The binder covered a patch of a bacterial TfoX/Sxy family protein where several short strands met their connecting loops. Methionine, phenylalanine and leucine side chains gave this surface a greasy middle, with charged and polar residues around the rim.

Target sequence: MGDAGARYSDEVGVFADELLDTFAPLGEVTWKKMFGGAGVFVDGSMFGLIDTEAKLHLKADDSNREQFETAGGVKHGRMPYYSVPSEVLEDDDKLLSWAKTSAEIATG

The starting antibody Fv, heavy and light chains: VH: EVQLVESGGGLVQPGGSLRLSCATSGFDFSKQEISWVRQAPGKGLVWIGEVSLSRSKSNYTPSLKDQFTISRDNAKNTLYLQMNSLRAEDTAVYYCTRLPQAFSPNPEDLRSYWGQGTLVTVSS VL: DIQMTQSPSSLSASVGDRVTITCRASQDINEFLNWYQQKPGKAPKLLIYYGDSLASGVPSRFSGSGSGTDFTFTISSLQPEDIATYYCQQAWETPYTFGQGTKLEIK

Modelled complex:
Amino acid sequence: MGDAGARYSDEVGVFADELLDTFAPLGEVTWKKMFGGAGVFVDGSMFGLIDTEAKLHLKADDSNREQFETAGGVKHGRMPYYSVPSEVLEDDDKLLSWAKTSAEIATG
Amino acid sequence: EVQLVESGGGLVQPGGSLRLSCATSGFDFSKQEISWVRQAPGKGLVWIGEVSLSRSKSNYTPSLKDQFTISRDNAKNTLYLQMNSLRAEDTAVYYCTRLPQAFSPNPEDLRSYWGQGTLVTVSS
Amino acid sequence: DIQMTQSPSSLSASVGDRVTITCRASQDINEFLNWYQQKPGKAPKLLIYYGDSLASGVPSRFSGSGSGTDFTFTISSLQPEDIATYYCQQAWETPYTFGQGTKLEIK
């Protein structure tokens, strides 16, 4: 289990805790503090990452990559994870729908 | 330019103590976890430990935690390794290193950085 | 602690050969595995992070694959400058243990 972050605030940990509530329908969702950010897991498989600036990214492959690119999502380095645009983050139904696809990719 | 420079190595008697320093520059040390790693002559790499930023808590390889203490001085951008009760098996090159920060959006954080190492020889 | 077992411990190959080194973790580490190259007298250099991601400035002949417990590092066409010892390291949980190393030599 990852520990909460910096002395002033743990933006990553606070955000991760909120995402656990939103993503609860996907299965057994947990997070782990990693490299200043967090990995987000469903049933032990990583489907999301929160970067060191507290930006959520979701796993993508050929099936959903265009969805992210069209909405302005950006790939995290060379990893198959794309940033989630603010309009999606602000709509729990959309966010859950996008995360469901990423969870299926991660567990598939 | 990111630099990590170890110092403080040398010859020490069994049972002795030694403090190594890792001077850093080119990045915000107060926001980075830096590890100590050692390598005995002709042997593999052994991770020693780090001081976690989130809890002021040290994480160590368990077999070394009673012998070694890692501390940091953010004002001096320096990491320290205090080594006590040294034995011949502690003879090694000691490195400080920053692991790749895979979850950073900054490309420079996706590199690992290593110092040149400092040799500690424990011998009668 | 997570133990990392590399195979082989040493190998010899000719320039142009495909070289494969494996690394096995004692428990599931997802994709949190790094590969390093260390030349004699030098500090290690990162080649691959997060299982398969090529570090900046690293030639494309180097690659990594795998997840869970079984990982593979490949040099697609061995070059003379690739003489080194190669290490895997798990980055899943502390202590961030290394494999014992694989010494690569050119025939």

Residues are numbered sequentially along each chain, and those not called heavy or light belong to the target. Every structure and effect described here came from computer prediction rather than measurement.

The first variant changed light Phe32 to Leu in CDR-L1, where the aromatic ring had rested against Met34, Phe35 and Met46. Predicted binding was weaker than for the starting design. Leucine kept Met34 and Phe35 but no longer reached Met46. Its branched shape may have suited the spot less well than a flat ring.

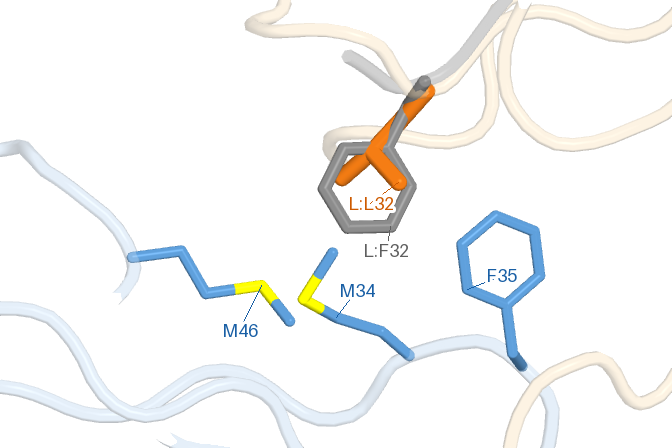
Light Phe32 to Leu beside Met34, Phe35 and Met46, with the old side chain gray, the new one orange and target residues blue. Here and below, any dashes link polar atoms that lie close in one sampled model; the description keeps to bonds found in a majority of the models.

In CDR-H3, heavy Phe103 to His altered a residue nestled among Met34, Gly37, Ala38, Gly39, Leu49, Met46 and Met79, with a backbone hydrogen bond to Thr52. This variant ranked far worse, and no reliable binding arrangement emerged. Histidine's polar nitrogens probably found few partners in such a hydrophobic pocket.

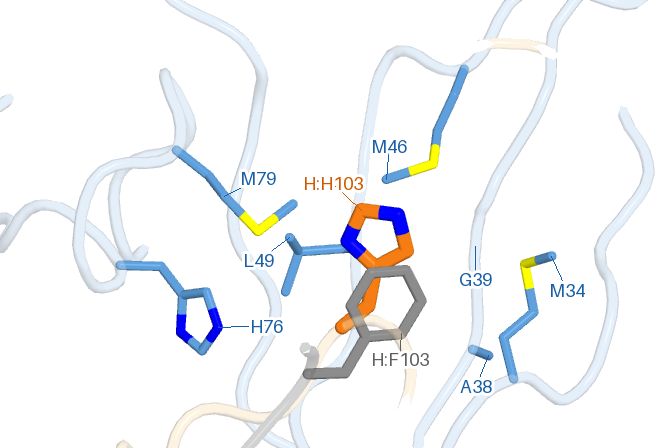
Heavy Phe103 to His, laid onto the earlier design's pose, with Met34, Met46, Leu49 and Met79 among the surrounding residues.

Light Phe32 to Ser again removed the ring lying against Met34, Phe35 and Met46. Predicted binding was essentially unchanged, and the starting design was retained. Serine touched only Phe35, so the methionine contacts appeared dispensable. The contacts did not explain why it fared better than leucine.

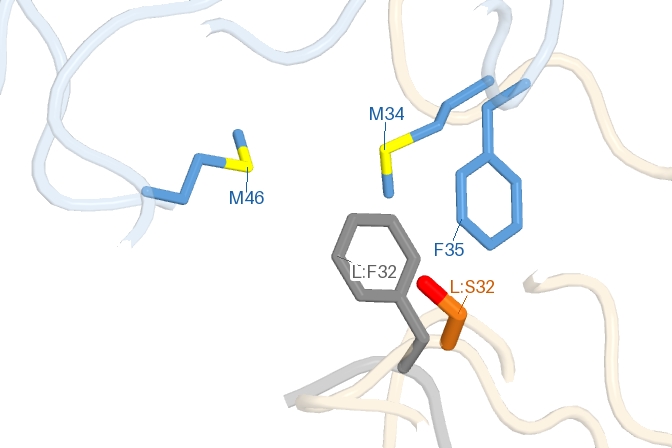
Light Phe32 to Ser near Met34, Phe35 and Met46.

Light Phe32 to Asp put a negative charge beside those same three hydrophobic residues. The result was expected to be a much weaker binder. Like serine, aspartate touched only Phe35, which pointed to charge as the difference: a carboxylate gives up favorable contact with water when it sits against nonpolar groups.

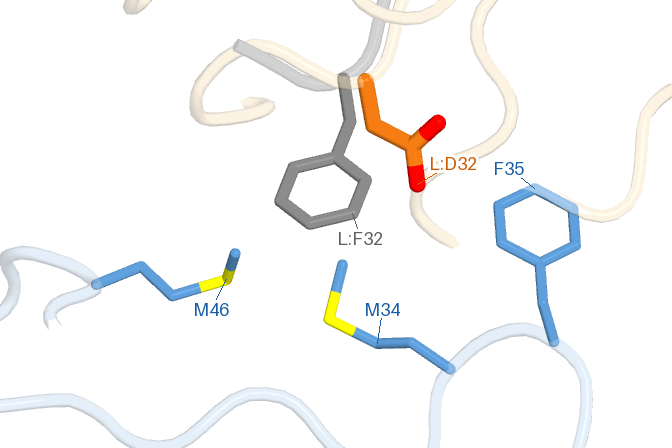
Light Phe32 to Asp near Met34, Phe35 and Met46.

Heavy Ser104 to Gln lengthened a small CDR-H3 residue that leaned on Thr52. Predicted binding fell sharply. The Thr52 contact disappeared, although backbone hydrogen bonds appeared between heavy Gln104 and His76 and between light Leu54 and Arg78. The longer side chain may not have fitted where serine had sat.

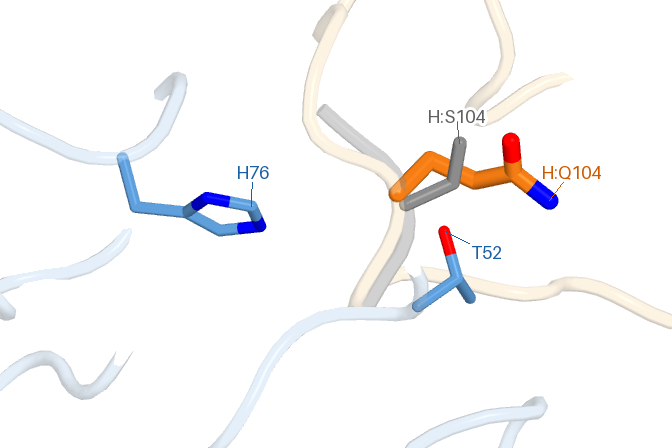
Heavy Ser104 to Gln with Thr52 and His76.

In CDR-L3, light Glu93 to Trp replaced an acid that only grazed Lys32. The variant ranked worse. Tryptophan lay against Lys32, and the binder settled into a different position. The added contact perhaps failed to compensate for that movement and for losing a negative charge near a lysine.

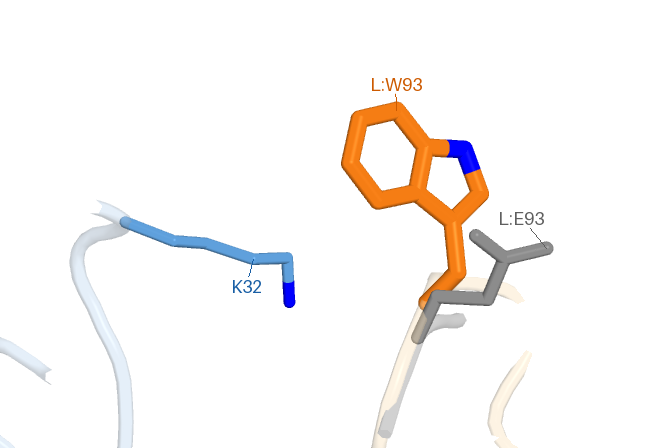
Light Glu93 to Trp beside Lys32.

Heavy Ala102 to Gly removed the methyl group from a CDR-H3 residue that touched Phe35 and made a backbone hydrogen bond to His76. Predicted binding was much weaker. The binder moved, and glycine merely brushed Phe35, His76 and Met79. Besides offering less surface, glycine allows more backbone freedom, which may have loosened the loop.

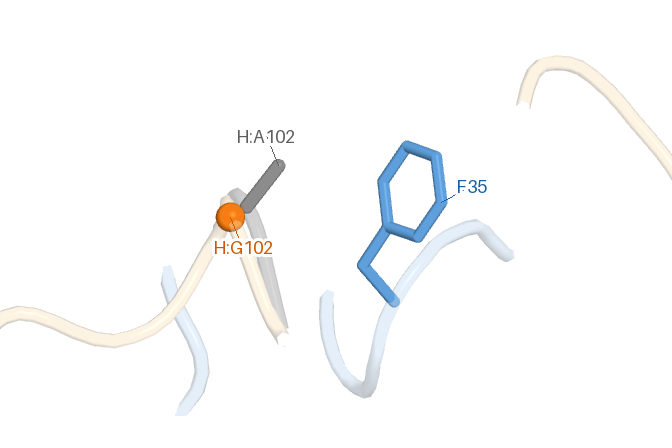
Heavy Ala102 to Gly beside Phe35.

Heavy Phe103 to Ala took the ring out of the pocket lined by Met34, Met46, Leu49 and Met79. This was expected to be a weaker binder, though the drop was smaller than with histidine. The backbone hydrogen bond to Thr52 survived while the hydrophobic contacts vanished, suggesting that the main chain could still dock with the pocket unfilled.

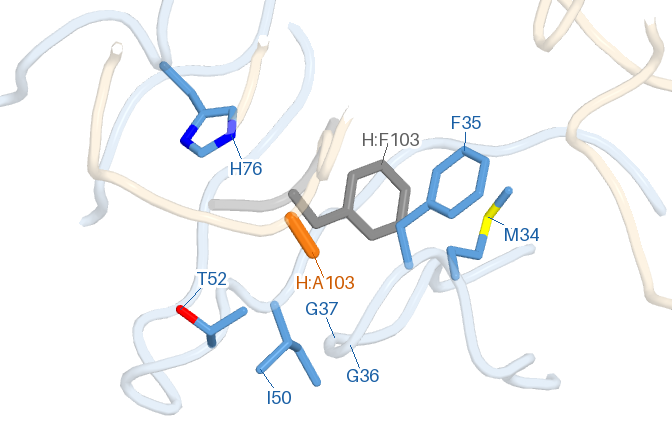
Heavy Phe103 to Ala with Met34, Phe35, Thr52 and His76 among the nearby residues.

Heavy Phe103 to Gln offered the same pocket a flexible amide in place of the ring. It ranked far worse, and the prediction could not place the binder with any certainty. Taken with histidine and alanine, this suggested that a polar occupant cost more than a vacancy.

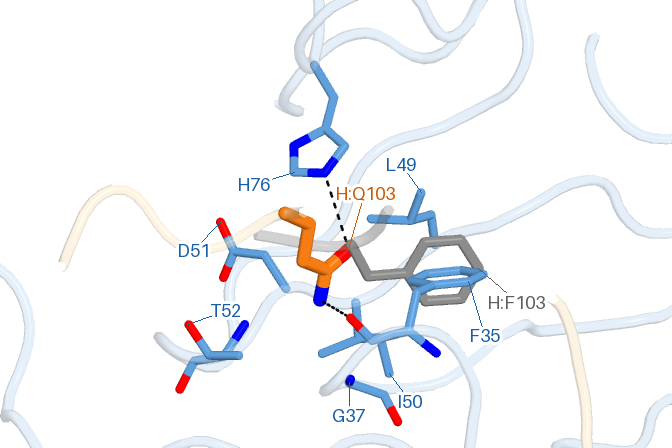
Heavy Phe103 to Gln with Phe35, Leu49, Thr52 and His76 among the nearby residues.

Light Asn30 to Tyr enlarged a CDR-L1 residue that skimmed Phe41, Gly44, Ser45 and Met46. Predicted binding weakened. Tyrosine only brushed Gly44, while heavy Gln101 lost contact with Phe35 and light Tyr50 with Met79. The bulky ring seemed to unsettle other parts of the interface without finding a niche of its own.

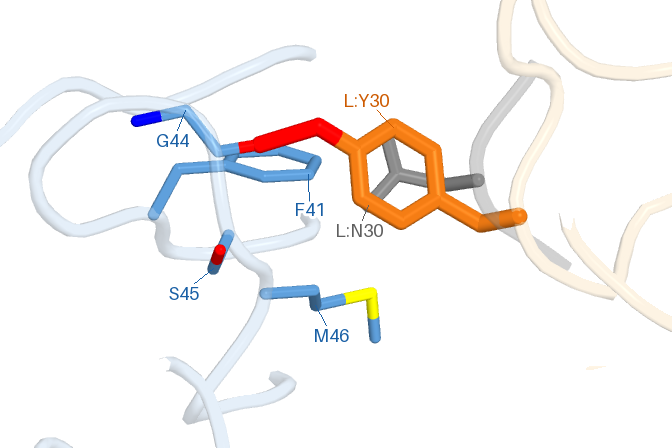
Light Asn30 to Tyr near Phe41, Gly44, Ser45 and Met46.

Heavy Ser104 to Asp introduced an acid where serine had met Thr52. The variant was expected to be a far weaker binder and yielded no dependable model of the complex. Repulsion from Asp51 and Glu53 was plausible, but since neutral glutamine had also ranked far worse, limited room may have mattered too.

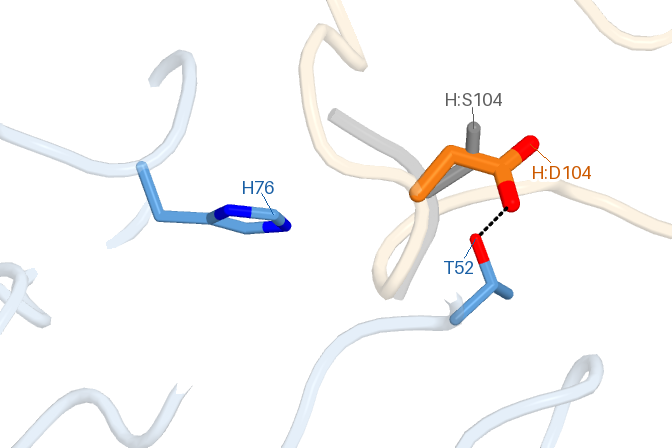
Heavy Ser104 to Asp with Thr52 and His76.

Heavy Pro105 to Asp changed the CDR-H3 residue that rested on Asp51 and Glu53. It ranked worse. Aspartate left both acids and just reached His76, consistent with charge repulsion or the loss of proline's rigidity. Heavy Gln101 gained contact with Gly36 and heavy Ser104 a hydrogen bond to Thr52, but the bond from heavy Ala102 to His76 and light Trp92's packing against Lys32 were lost.

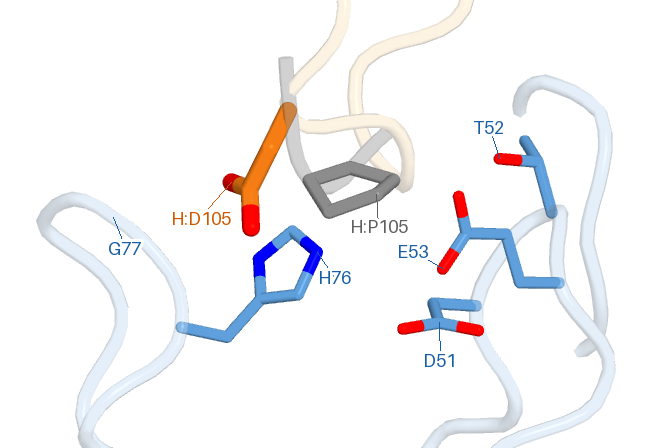
Heavy Pro105 to Asp with Asp51, Thr52, Glu53 and His76.

In CDR-H2, heavy Ser54 to Asp altered a position with no consistent target contact. Predicted binding was stronger, and this variant replaced the starting design as the best design so far. Aspartate made no lasting contact either, so the effect was presumably indirect. Light Tyr49 reached Met79, light Tyr50 reached Met46, and light Leu54 formed a backbone hydrogen bond to Arg78. Meanwhile heavy Gln101 let go of Phe35, and heavy Phe103 of Met79.

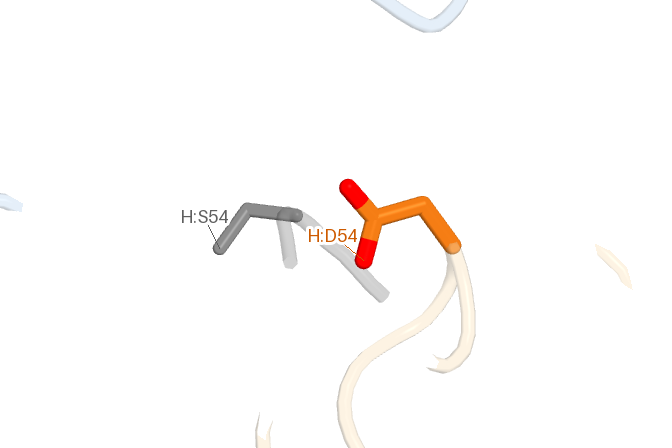
Heavy Ser54 to Asp, with the old binder laid onto the new pose and no target residue close enough to draw.

On that background, heavy Glu33 to Tyr replaced a CDR-H1 acid that had no regular partner on the target. The variant ranked far worse. Tyrosine found no partner either. Heavy Phe103 regained Met79, while light Tyr49 lost Met79 and light Tyr50 lost Met46. These small exchanges did not readily explain so large a drop.

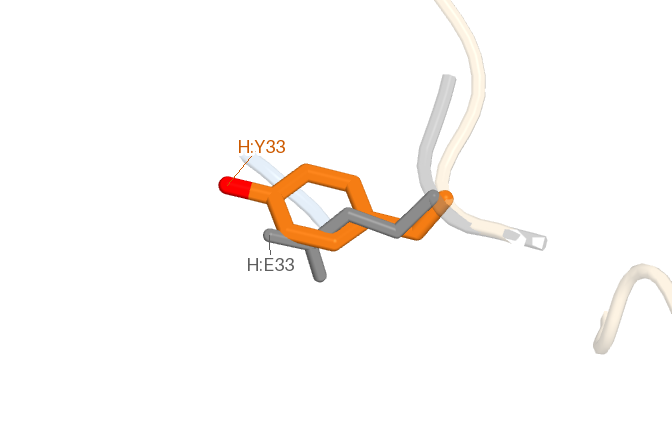
Heavy Glu33 to Tyr, with no target residue close enough to draw.

Heavy Arg55 to Gly stripped a long, positive side chain from CDR-H2, where it had not durably touched the target. This was expected to be a stronger binder and became the best design so far, keeping heavy Asp54. Glycine also stayed clear of the target, but the binder repositioned. Heavy Glu33 formed a salt bridge with Lys33, and heavy Phe103 recovered Met79 and added a backbone hydrogen bond to Phe35. Heavy Phe103 lost Gly39, and light Tyr49 and light Tyr50 gave up Met79 and Met46, respectively. Less positive charge or a more pliable loop may have allowed the new fit.

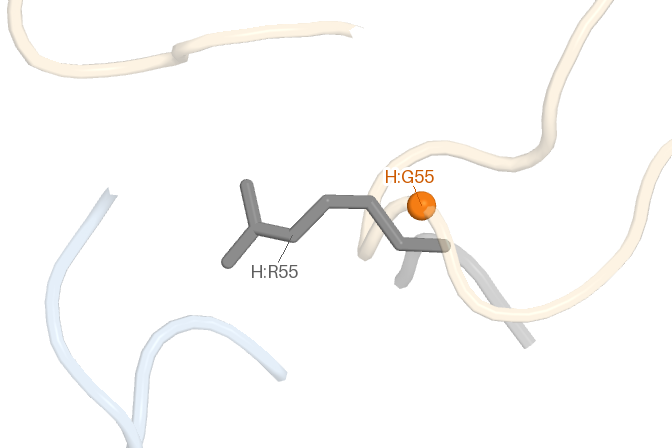
Heavy Arg55 to Gly, with the old binder laid onto the new pose and no target residue close enough to draw.

Heavy Glu33 to Tyr was then tried in this setting, where the glutamate was paired with Lys33. Predicted binding was far weaker. Tyrosine lay against Gly36 and the salt bridge was gone. That loss probably contributed, but the edit had also been costly before the bridge existed, so tyrosine's bulk or the missing negative charge may have mattered more generally.

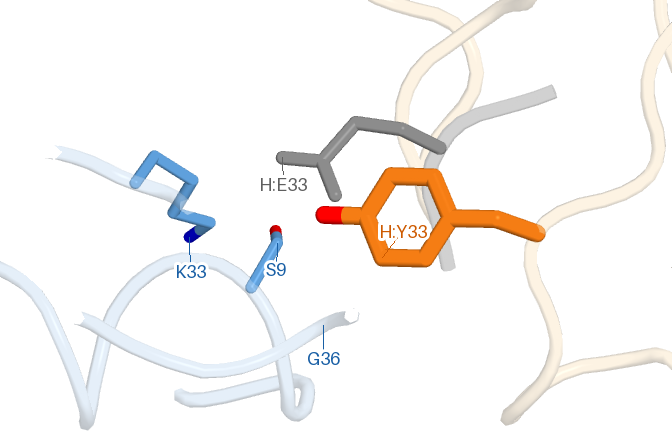
Heavy Glu33 to Tyr near Ser9, Lys33 and Gly36.

Heavy Leu53 to Arg changed a CDR-H2 residue that made only glancing contact with Lys33. The variant ranked better than the best design so far and was kept. Arginine donated hydrogen bonds to the backbone of Gly36 and Thr52, heavy Asn59 bonded to Tyr8, and light Glu93 formed a salt bridge with Lys32. These gains apparently outweighed two close pairs of like charges, heavy Arg53 with Lys33 and heavy Asp54 with Asp10.

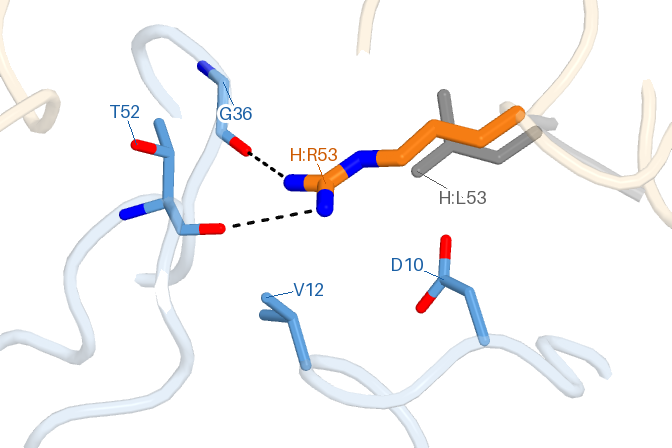
Heavy Leu53 to Arg, with the old binder laid onto the new pose, near Asp10, Val12, Gly36 and Thr52.

The best design overall combined heavy Leu53 to Arg, heavy Ser54 to Asp and heavy Arg55 to Gly. It ranked far better than the start, and its interface was predicted with confidence.

Final sequence: VH: EVQLVESGGGLVQPGGSLRLSCATSGFDFSKQEISWVRQAPGKGLVWIGEVSRDGSKSNYTPSLKDQFTISRDNAKNTLYLQMNSLRAEDTAVYYCTRLPQAFSPNPEDLRSYWGQGTLVTVSS VL: DIQMTQSPSSLSASVGDRVTITCRASQDINEFLNWYQQKPGKAPKLLIYYGDSLASGVPSRFSGSGSGTDFTFTISSLQPEDIATYYCQQAWETPYTFGQGTKLEIK

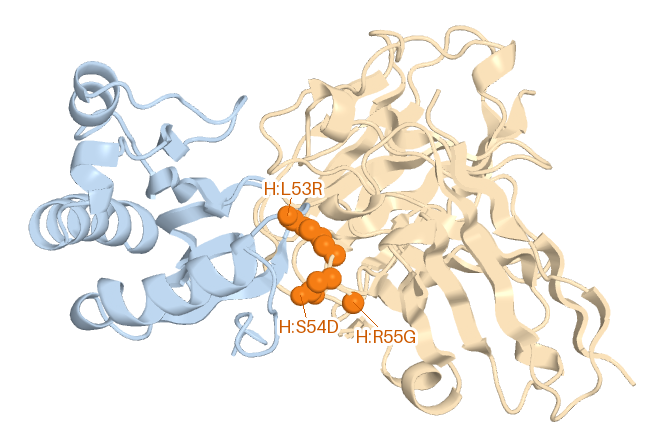
The whole final complex, with the target pale blue, the binder pale orange and side chains that differ from the start as orange spheres.

For this target, the predictions favored a hydrophobic center held by CDR-H3. Heavy Phe103 filled the pocket formed by Met34, Met46, Leu49 and Met79, with backbone bonds to Phe35 and Thr52. Around it, they preferred alanine at heavy 102, a small serine at heavy 104 and proline at heavy 105. Light 32 accepted phenylalanine or serine. Light Tyr50, light Ala91 and light Trp92 also contacted the hydrophobic patch but were never varied.

At the rim, the predictions favored acids at heavy 33 and light 93, facing Lys33 and Lys32, and an arginine at heavy 53 that could reach the target's backbone, supported indirectly by aspartate and glycine at the next two positions. They disfavored polar side chains in the central pocket, aspartate at light 32, heavy 104 or heavy 105, glycine at heavy 102, and bulky aromatics at heavy 33, light 30 or light 93.